# Design review: a minibinder for an Oligella single-stranded DNA-binding protein

Target sequence: MANLNKILIIGRLGADPEERTTQSGMSVSNFSVATTYKSKQGKETEWFKVTFFDRLAEVCNQYLAKGSLVYIEGRIKTEKYTDRDGIDRYVTKVIGEKLQMLGGRDDNQQSNNWGSQTKGETATNSYAQA

Starting binder, 72 residues: SIYLRTLVEFAREAERDGDFRELANLTYHMEYYLENGKPPTLSPEEQIEIARVGARRARRRFRRLLRRLRRQ

Here is the predicted structure of the unmutated complex.
Amino acid sequence: MANLNKILIIGRLGADPEERTTQSGMSVSNFSVATTYKSKQGKETEWFKVTFFDRLAEVCNQYLAKGSLVYIEGRIKTEKYTDRDGIDRYVTKVIGEKLQMLGGRDDNQQSNNWGSQTKGETATNSYAQA
Amino acid sequence: SIYLRTLVEFAREAERDGDFRELANLTYHMEYYLENGKPPTLSPEEQIEIARVGARRARRRFRRLLRRLRRQ
């Protein structure tokens, strides 16, 4: 029986990964990735719930943060659960199979760029930048 | 390819925002893809080092890469 279930995503994390561990001790990382699509009505943002397991989850949990730019390969999975009212609910997620970090806005956390010259302080003191 | 076009778009954003570490990473991924026909597989440490070392010249390398892509 032939099948294909593949999704490719490049986008930014909406928040820091949520770290979990299964009962068997397997690492899990959960996060959302935003993609933006240009349409005739302007820009549209699509959010993907992404889950990684095992060693890739450890990488996600250790190195990714809000705003991180990533390349992801994975497969789509819809999971069913029954809520406390007995109603069946469905959640569609991406099960991650490959991750590449493309860079992160967090490394550019010179957020003081907005007013770094507020004081206009003096003399260059380059001695301490080692 | 859609992979390259997507990375170019993010690289233009990084250049506008002055995020030269990210621009260096993106340019590296685009160059690797052009040479090898597939995305690279890099450790987190390699990715961080590429960004750190490449940030100063990132704009120049990105602009040179854009000229190459226009000839394709």

The site on this Oligella single-stranded DNA-binding protein consists mainly of strands, with an adjoining helix and loop. Binder helices 1 and 2 cover the target's Ile10, Leu69, Tyr71 and Leu102, a largely hydrophobic patch bordered by Arg12. A binder loop passes target Gln100, and helix 3 meets target Val59, Tyr63 and Met101.

All structures and binding changes here are computed predictions, not measurements. Each mutant is built on and compared with the template, the best design up to that point.

## The Arg12 edge and the Tyr63 patch

The G18A, D19Q, I48F mutant is predicted to be a strongly affinity-reducing change. In the template, binder Gly18 makes no steady contact, Asp19 grazes target Gly104, and Ile48 rests against target Tyr63. The mutant cannot be placed reliably, so contacts do not reveal which swap is responsible.

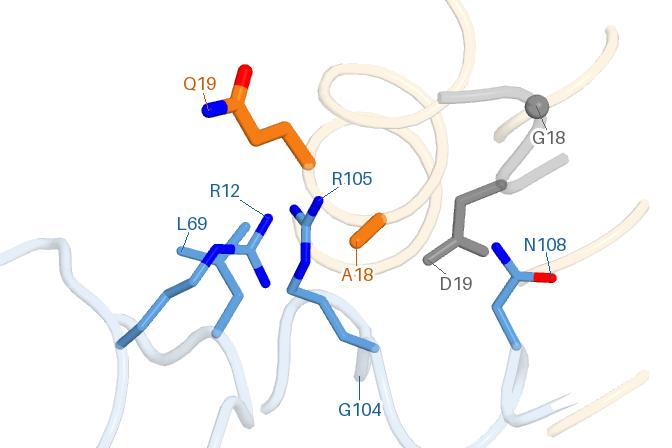
D19Q and G18A are overlaid on the template's pose near target Arg12, Gly104 and Arg105, with old side chains gray, new ones orange and target residues blue. Throughout, dashed lines are the polar contacts of just the one model drawn; only those that persist from model to model count as bonds in the text.

For E22L with I48Y, the computed verdict is highly detrimental. Leucine at binder position 22 still meets target Gly103 but cannot form glutamate's salt bridge to Arg12. Binder Tyr48 loses isoleucine's contact with target Tyr63, and the pose shifts. Either loss could contribute.

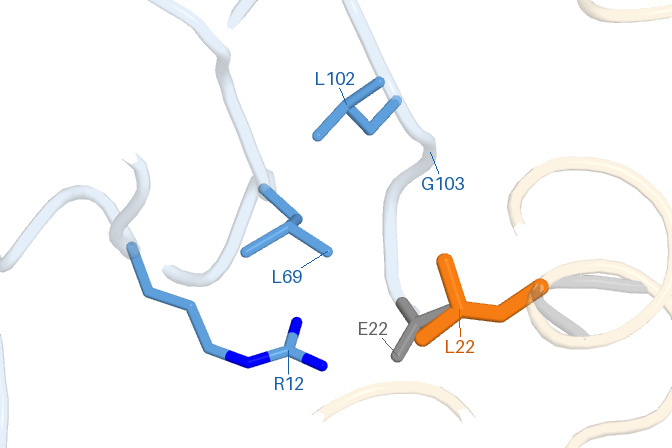
E22L is shown near target Arg12 and Gly103, with the old binder overlaid on the new pose.

With F10Y and D19N, predicted binding goes up. Binder Tyr10 keeps the ring's packing against target Ile10 and Leu69 and also reaches Arg12. Binder Asn19, whose amide can donate a hydrogen bond as aspartate cannot, turns a glancing contact into a bond to the backbone of target Gly104. Binder Asn25 also gains a bond to the backbone of target Leu102. Both swaps plausibly help, and both enter the template.

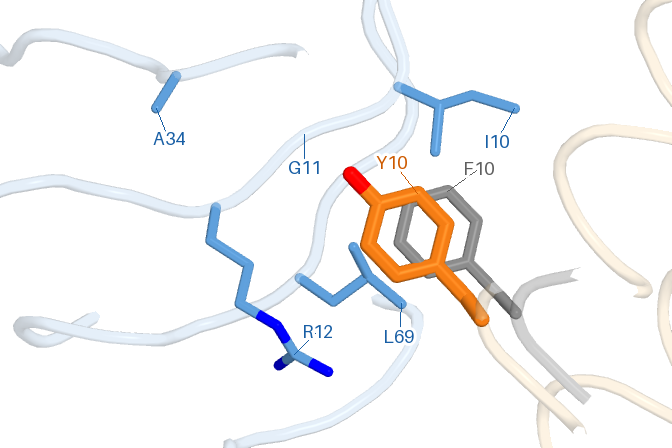
F10Y is shown among target Ile10, Arg12 and Leu69.

## Along the Gln100 strand

In the N25L, T41E mutant, the modelled interaction is weakened. Leu25, on binder helix 2, still lies against target Leu102 but gives up asparagine's hydrogen bonds to the Met101 and Leu102 backbone. In the binder loop, Glu41 replaces threonine's light contacts with a salt bridge to target Lys98. That apparently fails to offset the other changes, including binder Glu22 losing target Gly104 and binder His29 losing target Gln100. Neither swap can be blamed alone.

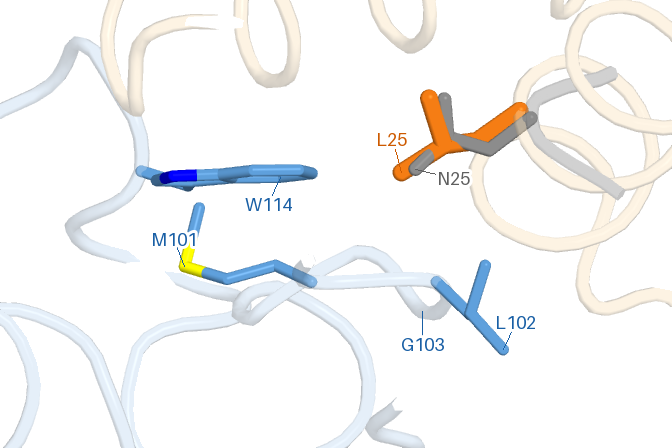
N25L is shown beside target Met101, Leu102 and Gly103.

Relative to the template, L7M with P40H is predicted to disfavor complex formation strongly. Met7, on binder helix 1, packs against target Ile10 and Leu102, which leucine only brushes. The binder loop's backbone bond to target Gln100 moves from Leu42 to His40, and binder Glu22 loses its bond to target Gly104. Disturbing these bonds may cost more than the added packing returns.

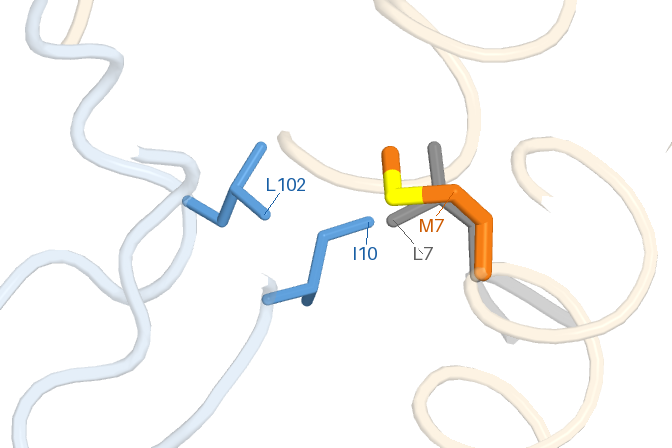
L7M is shown with target Ile10 and Leu102.

The expected affinity of the N19S, I48A mutant comes out far behind. Both binder side chains shrink: Ser19 loses the bond to target Gly104, and Ala48 no longer reaches target Tyr63 or Trp114. Binder Asn25 also loses its bonds to the target backbone. The shorter residues seem unable to span these gaps.

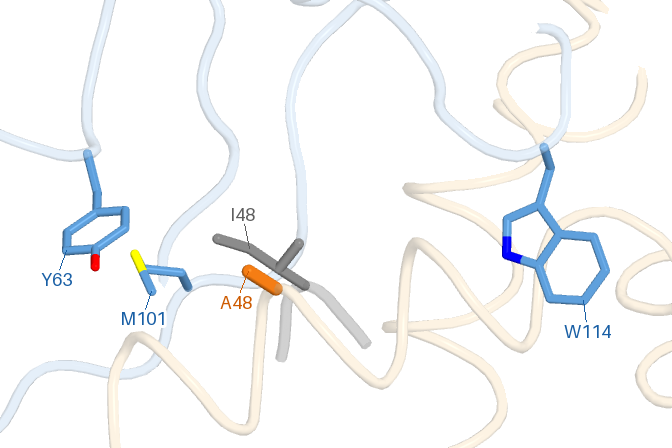
I48A is shown with target Tyr63, Met101 and Trp114.

E13D with Q47A is computed to be a roughly affinity-neutral change. The shorter Asp13, on binder helix 1, loses salt bridges to target Arg12 and Arg105. Ala47, on helix 3, drops a hydrogen bond to target Gln100 but stays against Met101. The lost contacts may be dispensable, or offset by new packing of binder Ala51 on target Trp114. The template stays unchanged.

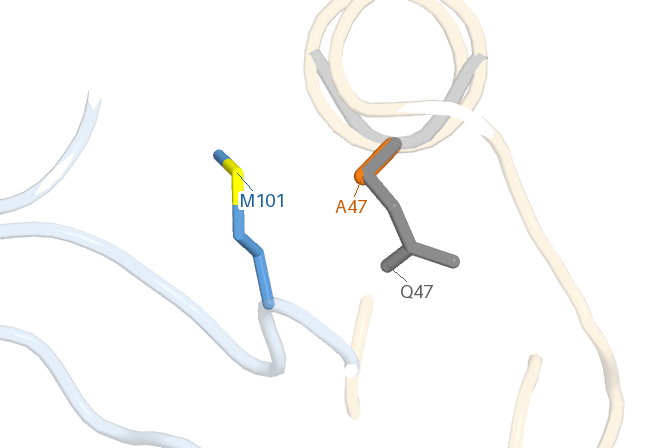
Q47A is shown beside target Met101, with the old binder overlaid on the new pose.

## The hydrophobic surfaces around Met101 and Leu102

The predicted verdict on L7T with P44E is severely detrimental. In the template, binder Leu7 lightly touches target Ile10 and Leu102, while Pro44 nestles against target Val59, Tyr63 and Met101. Polar or charged groups probably suit these surroundings poorly, though there is no dependable pose to confirm it.

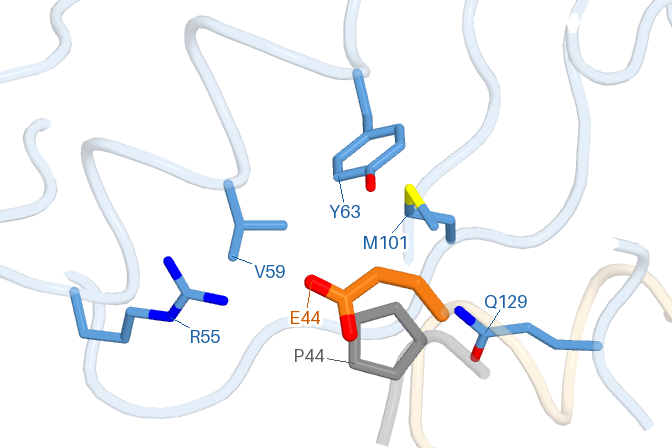
P44E is shown with target Val59, Tyr63 and Met101.

With N25R and H29R, modelled binding goes down sharply. Both original residues on binder helix 2 lie against target Leu102, and His29 also meets target Gln100. Two long, positive side chains may be hard to fit there, but the mutant's placement is too uncertain to tell.

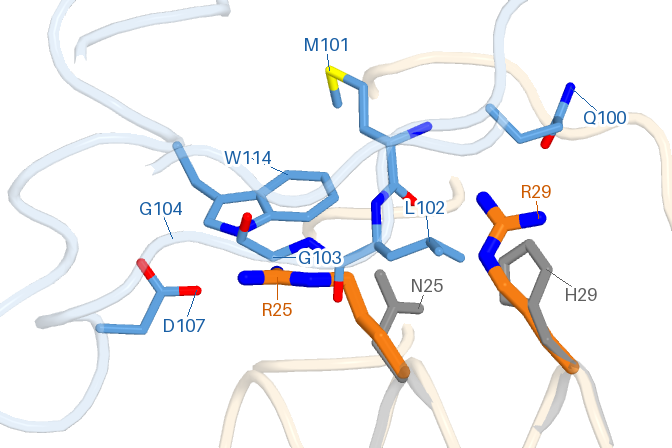
N25R and H29R are overlaid on the template's pose near target Gln100, Met101 and Leu102.

In the L42G, I48W mutant, the predicted interaction is greatly weakened. Gly42 loses the binder loop's backbone bond to target Gln100, perhaps through added flexibility. Binder Trp48 lies on target Met101 and Gly103 instead of Tyr63 and Trp114, and binder Pro44 also leaves Tyr63. A looser loop, a bulkier ring or both may unsettle helix 3.

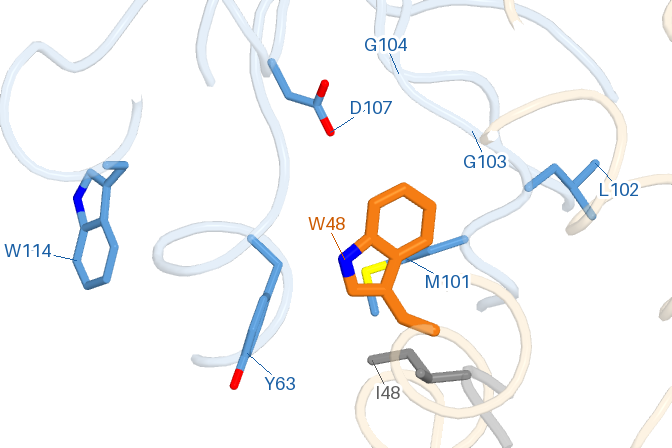
I48W is shown among target Tyr63, Met101, Gly103 and Trp114.

## The Gly104 loop and the rim of the site

Compared with the template, E22M with P39W is expected to disfavor the complex heavily. Binder Met22 retains packing on target Leu69 and Gly103 but loses the Arg12 salt bridge and Gly104 hydrogen bond, suggesting that packing cannot replace the carboxylate. Binder Trp39 meets target Tyr71 as proline does, yet its bulk may displace binder Tyr3, which moves from target Ile10 and Tyr71 to Leu8.

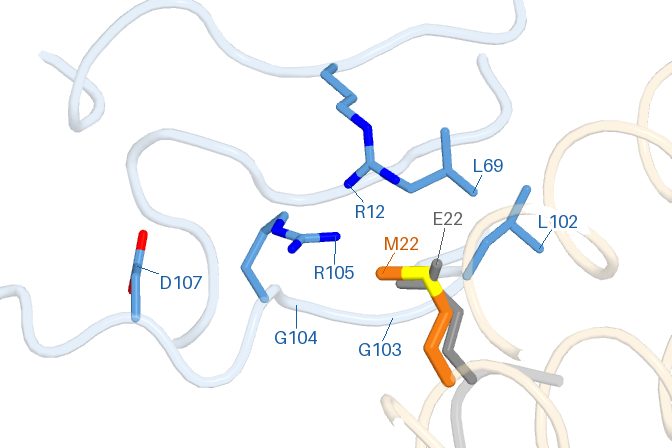
E22M is shown with target Arg12, Leu69, Gly103 and Gly104.

The computed affinity of the F20M, Q47S, L69I mutant comes out about even. Binder positions 20 and 69, on helices 2 and 4, have no lasting target contact before or after. Binder Ser47 keeps target Met101 but loses the Gln100 bond, again suggesting that glutamine is unnecessary here. This mutant is not adopted.

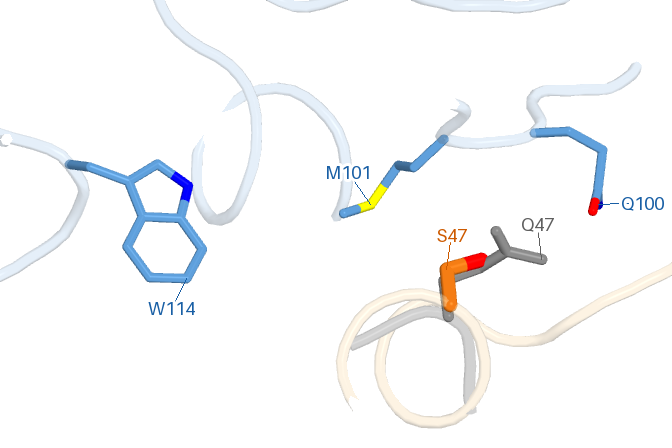
Q47S is shown with target Gln100, Met101 and Trp114.

Together, L7V, E13D and G18R make a strongly affinity-reducing change in the prediction. Binder Val7 retains only a faint contact with target Ile10, Asp13 loses its salt bridges, and Arg18, like glycine, finds no steady partner. The pose shifts, and binder Asn25 loses its bond to target Leu102. Since E13D is tolerated alongside Q47A, suspicion falls on the other swaps or the combination.

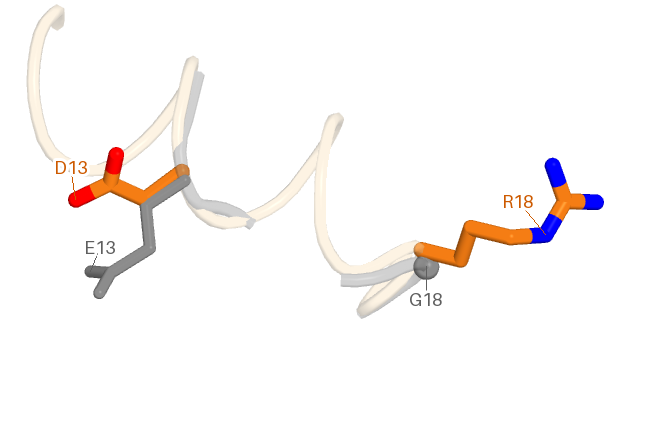
E13D and G18R are shown with the old binder overlaid on the new pose and no target residue near enough to draw.

For E13K, D17Q and E22R, the modelled verdict is highly detrimental. Binder Asp17 has no steady contact in the template, but Glu13 and Glu22 both pair with target Arg12. Reversing both charges would plausibly repel that arginine, although no trustworthy pose emerges.

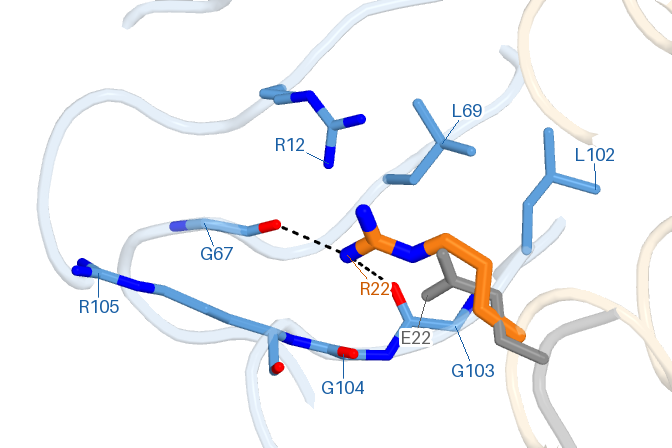
E22R is shown near target Arg12, Leu69 and Arg105.

## Where the binder helices meet the target

With N25L, T27V and Q47S, predicted binding goes up. Binder Leu25 trades asparagine's hydrogen bonds for purely nonpolar contact with target Leu102, while position 27 stays out of the interface. Binder Ser47 loses the bond to target Gln100 and only skims Met101, and binder Ala51 gains packing on target Trp114. N25L also appears in a losing mutant and Q47S in a neutral one, so the gain cannot be assigned to one swap. All three enter the template.

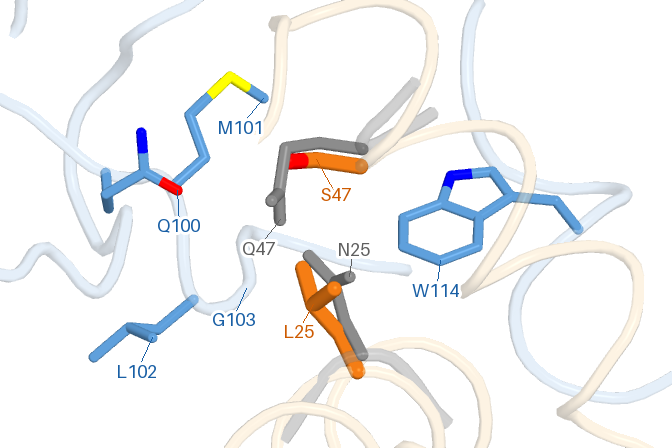
N25L and Q47S are shown with target Gln100, Met101, Leu102 and Trp114.

In the N19D, P44Q, E45T mutant, the computed interaction is much weakened. Binder Asp19 loses the bond to target Gly104 and sits near the like charge of target Asp106. On binder helix 3, Gln44 keeps target Val59 and Tyr63 but loses Met101, and Thr45 lacks glutamate's hydrogen bond to target Tyr63. Repulsion and lost contacts may add together.

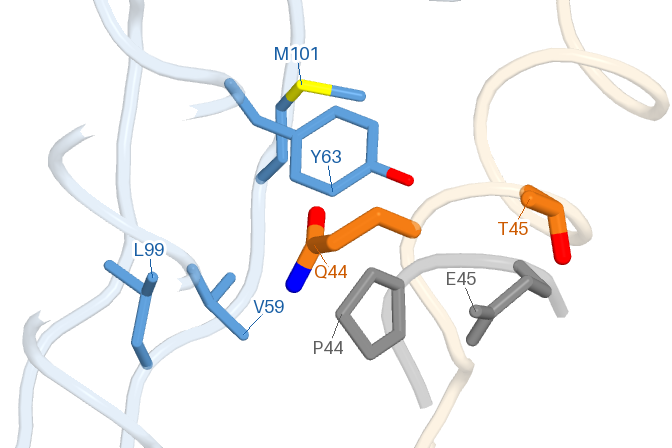
P44Q and E45T are shown with target Val59, Tyr63 and Met101.

Against the template, Y3R, N19Q and L26F are predicted to disfavor binding strongly. They replace binder Tyr3 on target Ile10 and Tyr71, lengthen the amide that bonds to target Gly104, and enlarge the residue covering target Leu69 and Leu102. Each could spoil a close fit, but without a reliable pose the cause remains open.

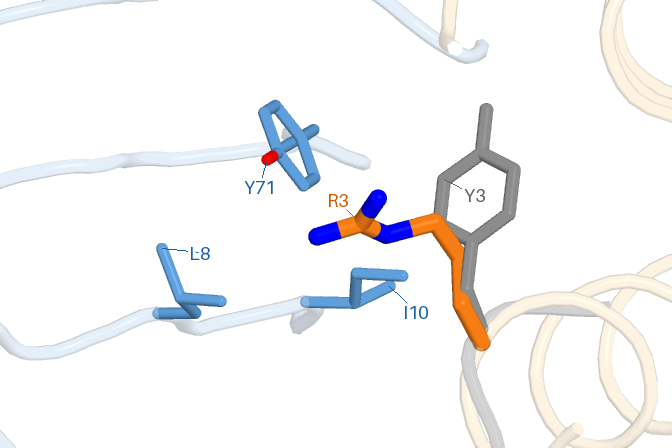
Y3R is overlaid on the template's pose near target Leu8, Ile10 and Tyr71.

## The whole interface

The best design carries F10Y, D19N, N25L, T27V and Q47S. It has a confidently modelled interface and is predicted to bind far better than the starting binder.

Final sequence: SIYLRTLVEYAREAERDGNFRELALLVYHMEYYLENGKPPTLSPEESIEIARVGARRARRRFRRLLRRLRRQ

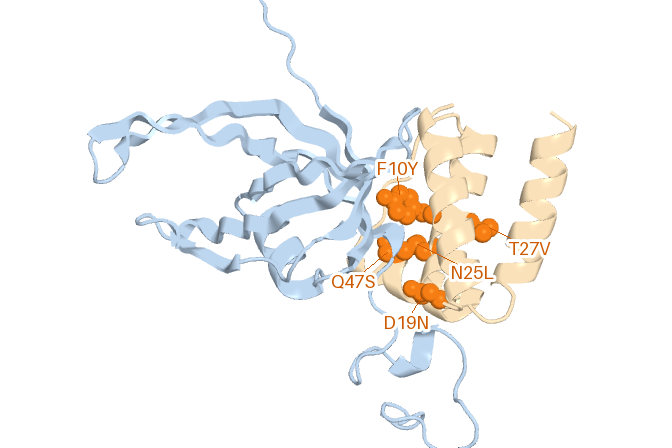
The final complex shows the target in pale blue and the binder in pale orange, with side chains changed from the start as orange spheres.

The predictions favor aromatic and aliphatic cover for target Ile10, Leu69, Tyr71 and Leu102, supplied by binder Tyr3, Leu7, Tyr10, Leu25, Leu26 and Pro39, with Thr6 and His29 alongside. Around target Tyr63 and Met101, they favor the binder's compact, nonpolar Pro44 and Ile48, plus a hydrogen bond from Glu45.

The preferred polar contacts are binder Glu22 pairing with target Arg12, neutral Asn19 bonding to target Gly104, and the backbone of binder Leu42 bonding to target Gln100. Binder position 47 accepts small residues, and the Glu13 salt bridges appear less essential.

Mutants fare poorly in the predictions when they remove the acid at binder position 22, put positive charges opposite target Arg12, replace binder Pro44 with a polar residue, or change Ile48 to alanine or an aromatic. Every mutant combines swaps, so these preferences remain inferences about individual positions.